The target is a GNAT family N-acetyltransferase from Flavobacteriaceae.

Target sequence: MIEANREHKDLVVSILVSAFEDIKEDNSINFVVKQDERRSDRMKILMGYLFEKALLFGKAYISDDEKACVLLTFSEKQRVSFKTIGMDLKLAIKCIDLKNLKKVVKRQRLVKKQYPKENHVRPIITGVMKDKFGAGTGARLIMDVIDYYKENQLPVVLDTVSDYNVRLYQKFGFRIEHKEESLGYPIYFMRLN

Starting minibinder sequence: MLEEFKRLAAEAPDDSDRLTELVFDRAFELLREIPRDDPEEVREGFFLITLDAVAAIAEELGLSDDEIDELVDAYAERLEEAGAEEIVEYMDQ

Computed backbone of the complex, before any changes:
Amino acid sequence: MIEANREHKDLVVSILVSAFEDIKEDNSINFVVKQDERRSDRMKILMGYLFEKALLFGKAYISDDEKACVLLTFSEKQRVSFKTIGMDLKLAIKCIDLKNLKKVVKRQRLVKKQYPKENHVRPIITGVMKDKFGAGTGARLIMDVIDYYKENQLPVVLDTVSDYNVRLYQKFGFRIEHKEESLGYPIYFMRLN
Amino acid sequence: MLEEFKRLAAEAPDDSDRLTELVFDRAFELLREIPRDDPEEVREGFFLITLDAVAAIAEELGLSDDEIDELVDAYAERLEEAGAEEIVEYMDQ
């Protein structure tokens, strides 16, 4: 696996857009991103924001074939500052349907409530290029990242909406801590100690 | 409060800097009035007030995405100059 830096931004964004742009079902991305004629552009903005967040507060990894990525943050590095406020505001203005702003803020509060206060590692998004769907590239990268951090004695905590991902993470030893259903679709909060 | 900000922007002078200053000043008034009971409630109020203010300016002036980025940077800079470290530190809890 390759640790990504700022030179990899376009590659990481292209992987994440490829992974998610054709998904029309309710999920965390579609809940946030305005569903209009600019959806593709707004998704690129969201994926760029997530990459910058990972560089600021965590790490980003790319598979050796450059077809998959994992973005993660470290809770101990998370900060609210004038810089992060600016980043959040730019994302919100350009990506969110402001008619839904209260719903999006409510979601963020619900998600934050379920994450532990002790230090943890959080994979915030993973993606695989469409041409590698079903090839195991994404699962291999996630496994390698989890194994790399296993020795840090920190829990790995994530949320996912996909039944496929829930079963995959359970095979890695994750346990479901909470299922949140109040937003009209399920969110599974999962933990690996 | 989006409607209040839209009204302020529409009634403001034709000078874009003056319009922006007027809307920002009102937003900062509202931010100072947020009760400091719970960091999550402060964060929610902060984002709702600020996004309504920025959206009203952006709509009135017909701002591009790049111009919106500059507006957000100006807002954050003005907030820092106004000594708003207290609200930022409170949200960082």

All structures and outcomes described here are computed predictions, not experimental measurements.

If the binder takes F46→I and V88→Y, the starting design is predicted to remain the better binder. Binder F46 rests against target I85, whereas the shorter, branched isoleucine finds no lasting contact. Binder V88 lies against target V80, S81 and F82, but tyrosine keeps only F82, and binder D92 also stops packing against target V80. Either replacement could account for the decline, and the starting design stays as the current lead.

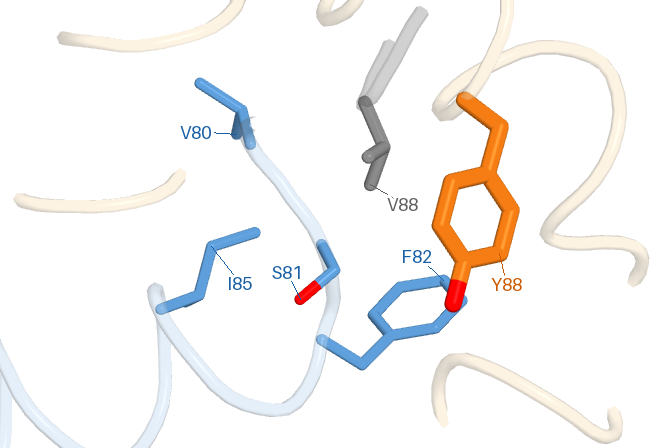
Binder V88→Y is shown with the old side chain in gray, the new one in orange, and target V80, S81, F82 and I85 in blue. These views use one predicted model apiece and draw its polar contacts as dashes; the description keeps to bonds found in a majority of the models.

With F46→G and E80→D, the mutant is expected to bind far less tightly than the current lead. Glycine leaves no side chain to meet target I85, and binder V88 loses target V80. Aspartate at binder position 80 still touches target F82, as glutamate does. Lost nonpolar packing and glycine's tendency to loosen a helix are plausible causes, although neither replacement is tested alone. Both are dropped.

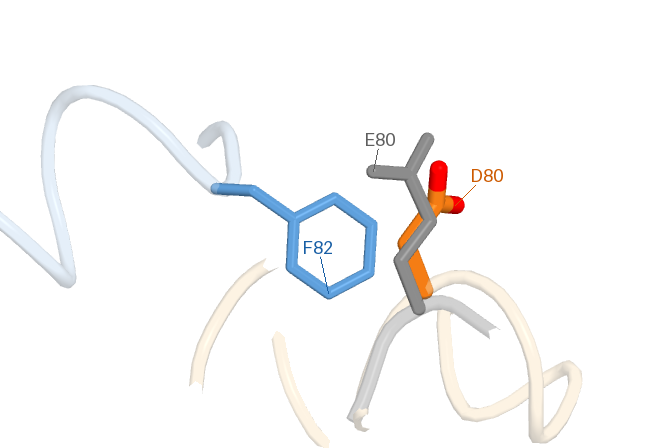
Binder E80→D is shown beside target F82.

A mutant carrying D38→V and D73→N is predicted to bind much worse and is set aside. In the current lead, binder loop residue D38 grazes target R109, and binder D73 in helix 4 forms a salt bridge with target K90. Each replacement removes a negative charge near a positive target side chain, which may weaken the attraction. The mutant cannot be placed reliably on the target, so there are no new contacts to check this against.

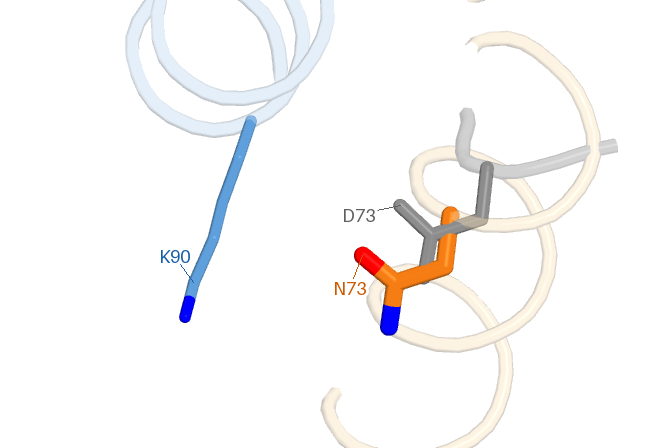
Binder D73→N is shown with target K90.

When R43→K and F47→M are modeled, the complex is strongly destabilized. Binder R43 sits near the like charge of target K112, while lysine reaches target V80 and I85 and forms a salt bridge with target D88. That exchange looks favorable and does not explain the result. Methionine keeps the contact of binder F47 with target D88 but loses target L89, and binder D65 no longer lies against target K94. Removing the aromatic ring from helix 3 may be the greater cost, but the effects cannot be separated, and neither replacement is kept.

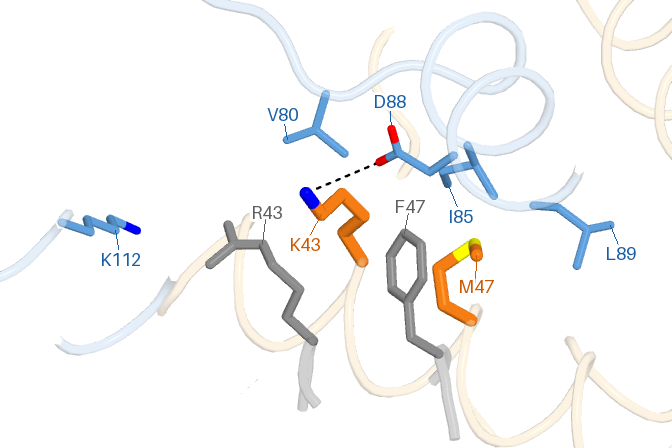
Binder R43→K and F47→M are shown among target V80, I85, D88, L89 and K112.

If A76→L is introduced, the mutant is predicted to outperform the current lead. The alanine, in binder helix 4, scarcely reaches target F82, whereas leucine packs against both F82 and I85 of the target. The larger nonpolar side chain probably fills space beside this hydrophobic pair, outweighing a lost contact between binder V88 and target V80. This mutant becomes the current lead.

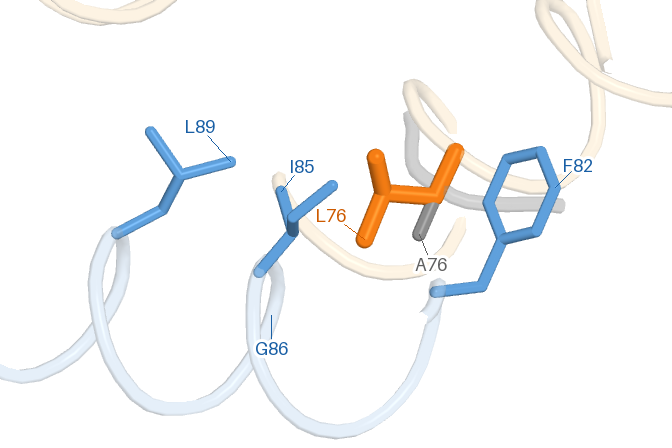
Binder A76→L is shown with target F82, I85, G86 and L89.

With F46→L and E80→R, the modeled binder appears to bind about as tightly, and the current lead stands. Leucine only brushes target I85, where phenylalanine packs, and arginine preserves the contact with target F82. Tolerance of the charge reversal suggests that binder position 80 touches the ring through the hydrocarbon part of its side chain.

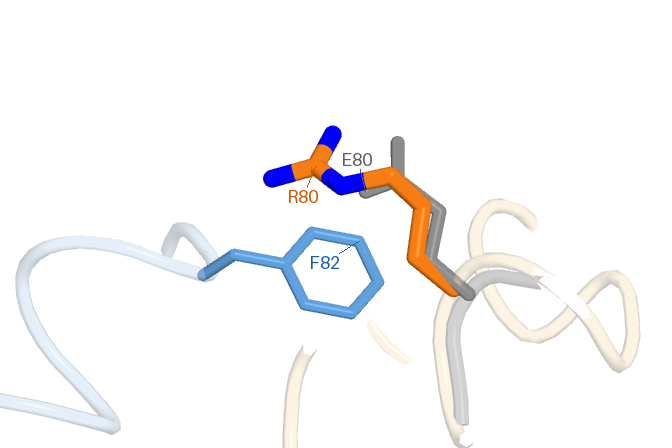
Binder E80→R is shown next to target F82.

With E85→G in place, predicted binding is much the same, and the replacement is not adopted. This position in binder helix 5 makes only glancing contact with target F82 before and after, so there seems to be little to lose.

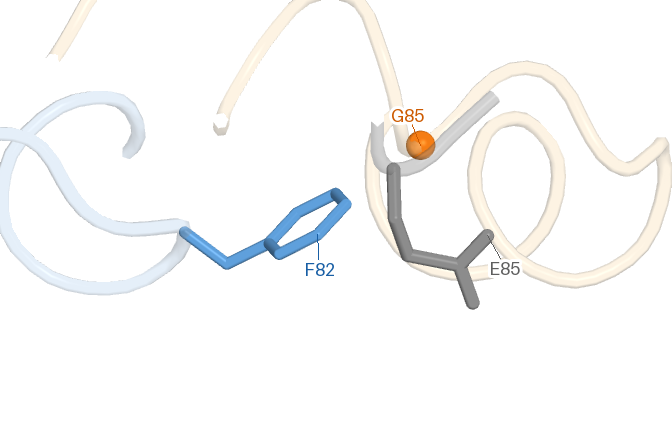
Binder E85→G is shown near target F82.

When L51→T and D52→Y are modeled in binder helix 3, the complex is stabilized. Leucine contacts target L89, A92, I93 and L101, of which the smaller threonine keeps only L101. Aspartate hardly meets target L101, while tyrosine packs against it. Elsewhere, binder L2 gains target L98, binder F47 and L48 both gain target V105, and F47 loses target L89. Exchanging a charge for an aromatic ring beside a leucine may help, as may a shift in how the helix sits, but neither replacement can be credited alone. Both join A76→L in the current lead.

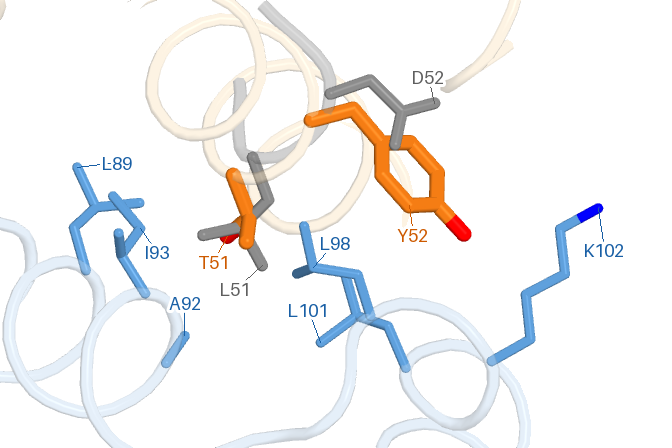
Binder L51→T and D52→Y are shown with target L89, A92, I93, L98, L101 and K102.

If L48→K is made, the mutant is expected to roughly match the current lead, which is retained. Leucine in binder helix 3 touches target L101 and V105, and lysine keeps only V105. Its long hydrocarbon stem may partly stand in for leucine.

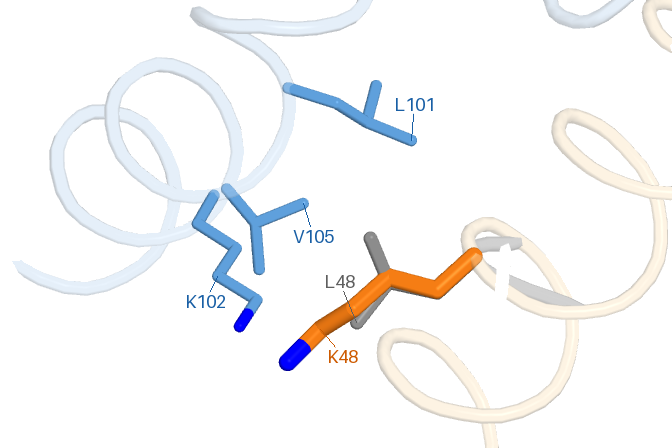
Binder L48→K is shown with target L101, K102 and V105.

With L48→E, the binder appears in the model to hold the target about as tightly. Glutamate also keeps target V105 and gives up L101, but adds a salt bridge with target K102. The new pairing may only offset lost packing and the cost of taking water away from the charges. The current lead keeps its leucine.

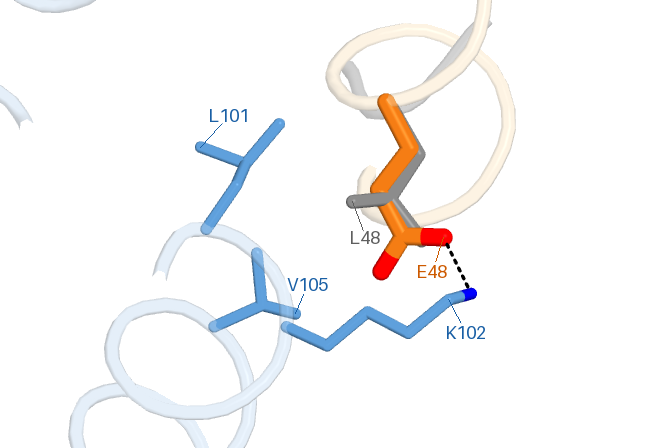
Binder L48→E is shown beside target L101, K102 and V105.

A mutant bearing E40→Q and A84→M has about the same predicted affinity and is not carried forward. Glutamine still lies against target K112, with a hydrogen bond in place of the salt bridge, which may be an adequate substitute. Binder A84 lightly touches target F82, while methionine has no consistent partner. Target F82 gains packing from binder E85 and loses it from binder L79.

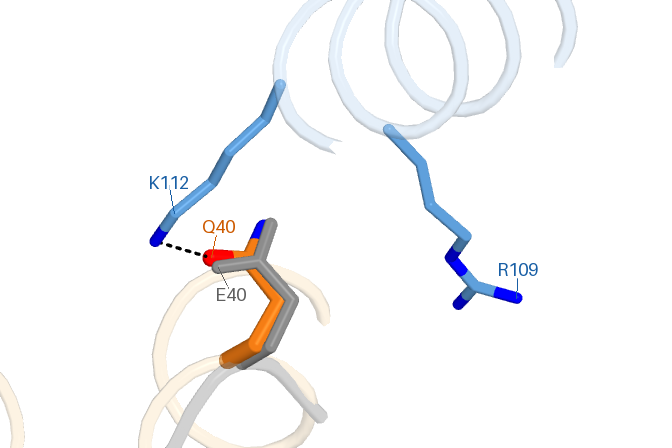
Binder E40→Q is shown with target R109 and K112.

When E80→Q is modeled, the stability of the complex is essentially unaffected, so the current lead stays. Glutamine rests on target F82 as glutamate does. This single replacement supports the inference that binder position 80 does not need a negative charge.

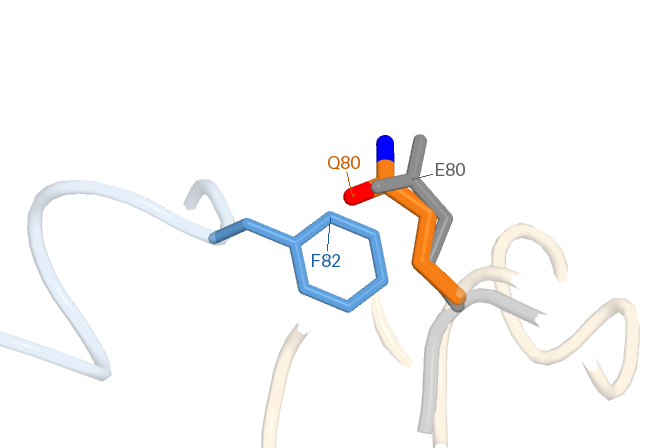
Binder E80→Q is shown alongside target F82.

If E85→W goes ahead, the mutant is predicted to be about level with the current lead. Tryptophan turns a marginal contact with target F82 into packing, and binder A55 picks up target I93. These added contacts do not explain the unchanged outcome, but together with the glycine mutant they suggest that binder position 85 is peripheral. Glutamate is retained.

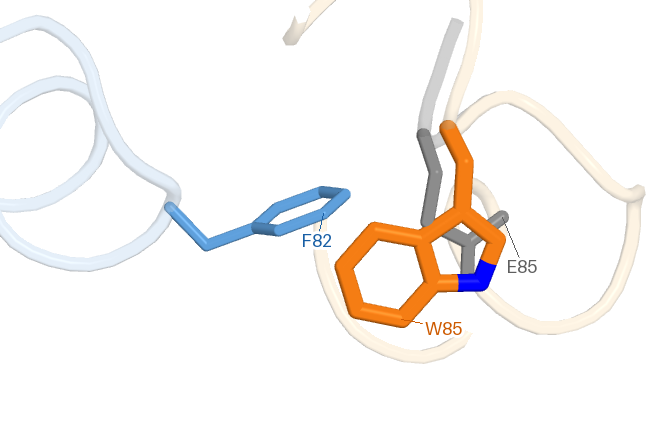
Binder E85→W is shown with target F82.

With A55→S, computed binding is about as tight as before, and the replacement is left out. Alanine and serine in binder helix 3 both sit against target L98, while binder V72 loses its contact with target G86. Serine is probably small enough to occupy much the same space.

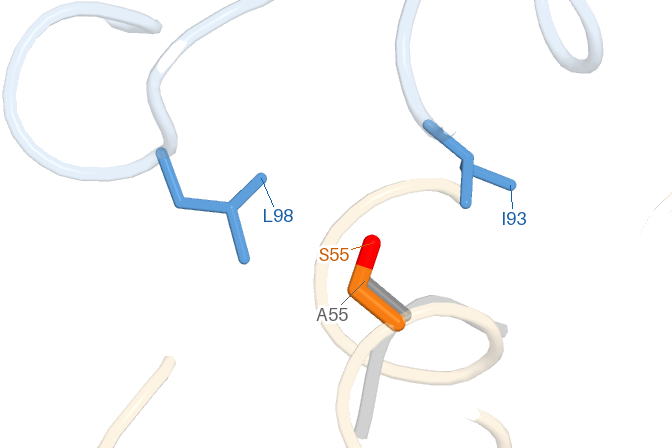
Binder A55→S is shown near target I93 and L98.

With F46→M and T50→Y in place, the binder is expected to bind about equally well. Methionine maintains the packing against target I85, and tyrosine meets target L89 as threonine does. Binder T51 gains target A92 and binder E85 gains target F82, while binder L79 and M91 lose target F82 and V80, respectively. The gains and losses may cancel, and the current lead is unchanged.

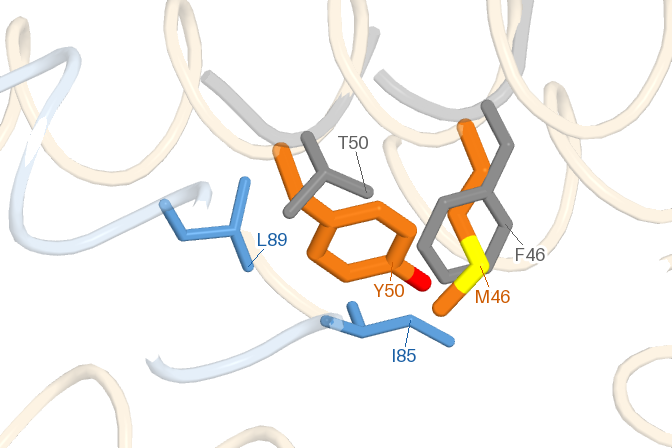
Binder F46→M and T50→Y are shown with target I85 and L89.

When Y52→F is modeled, the complex is about as stable as that of the current lead, which keeps its tyrosine. Both rings lie against target L101, suggesting that the hydroxyl group adds little to this contact.

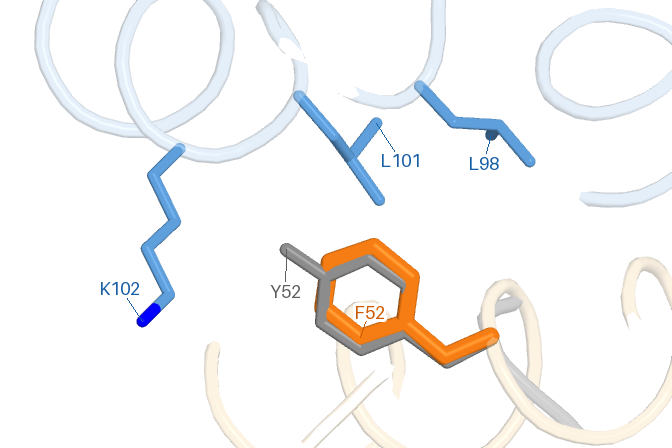
Binder Y52→F is shown with target L98, L101 and K102.

The best design overall carries L51→T, D52→Y and A76→L. It is predicted to bind far better than the starting design, and its interface is modeled with confidence.

Final minibinder sequence: MLEEFKRLAAEAPDDSDRLTELVFDRAFELLREIPRDDPEEVREGFFLITTYAVAAIAEELGLSDDEIDELVDAYLERLEEAGAEEIVEYMDQ

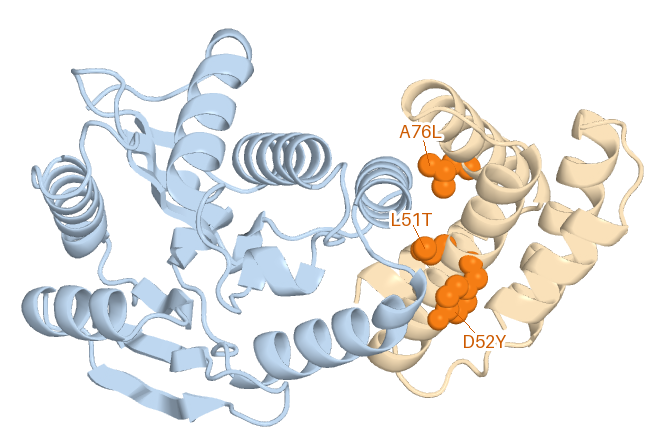
The whole final complex is shown with the target in pale blue, the binder in pale orange, and the side chains from L51→T, D52→Y and A76→L as orange spheres.

The predictions favor a binder that covers the target's hydrophobic helical surface with nonpolar side chains and meets the nearby positive residues with acidic ones. The clearest preference is for leucine over alanine at binder position 76, against target F82 and I85, in a patch shared with binder F46, L79 and V88. Along binder helix 3, the favored arrangement has F47 against target D88, A92, L101 and V105, and T51 together with an aromatic residue at position 52, either tyrosine or phenylalanine, against target L101. Binder E40, E44, D65, D69, D73 and D92 form salt bridges with target K112, R109, R38, K94, K90 and R79, respectively, although glutamine appears to serve at binder position 40.

Binder position 46 seems to suit a sizable nonpolar side chain such as phenylalanine, leucine or methionine. The predictions disfavor isoleucine there combined with tyrosine at 88, and more strongly glycine there combined with aspartate at 80. They also weigh heavily against removing the charges of binder D38 and D73 together, and against pairing R43→K with F47→M. Each of these cautions rests on a double replacement. Binder positions 48, 55 and 85 tolerate the replacements tried, and position 80 accepts long polar side chains of differing charge, but an extra contact or salt bridge at such sites does not by itself improve predicted binding.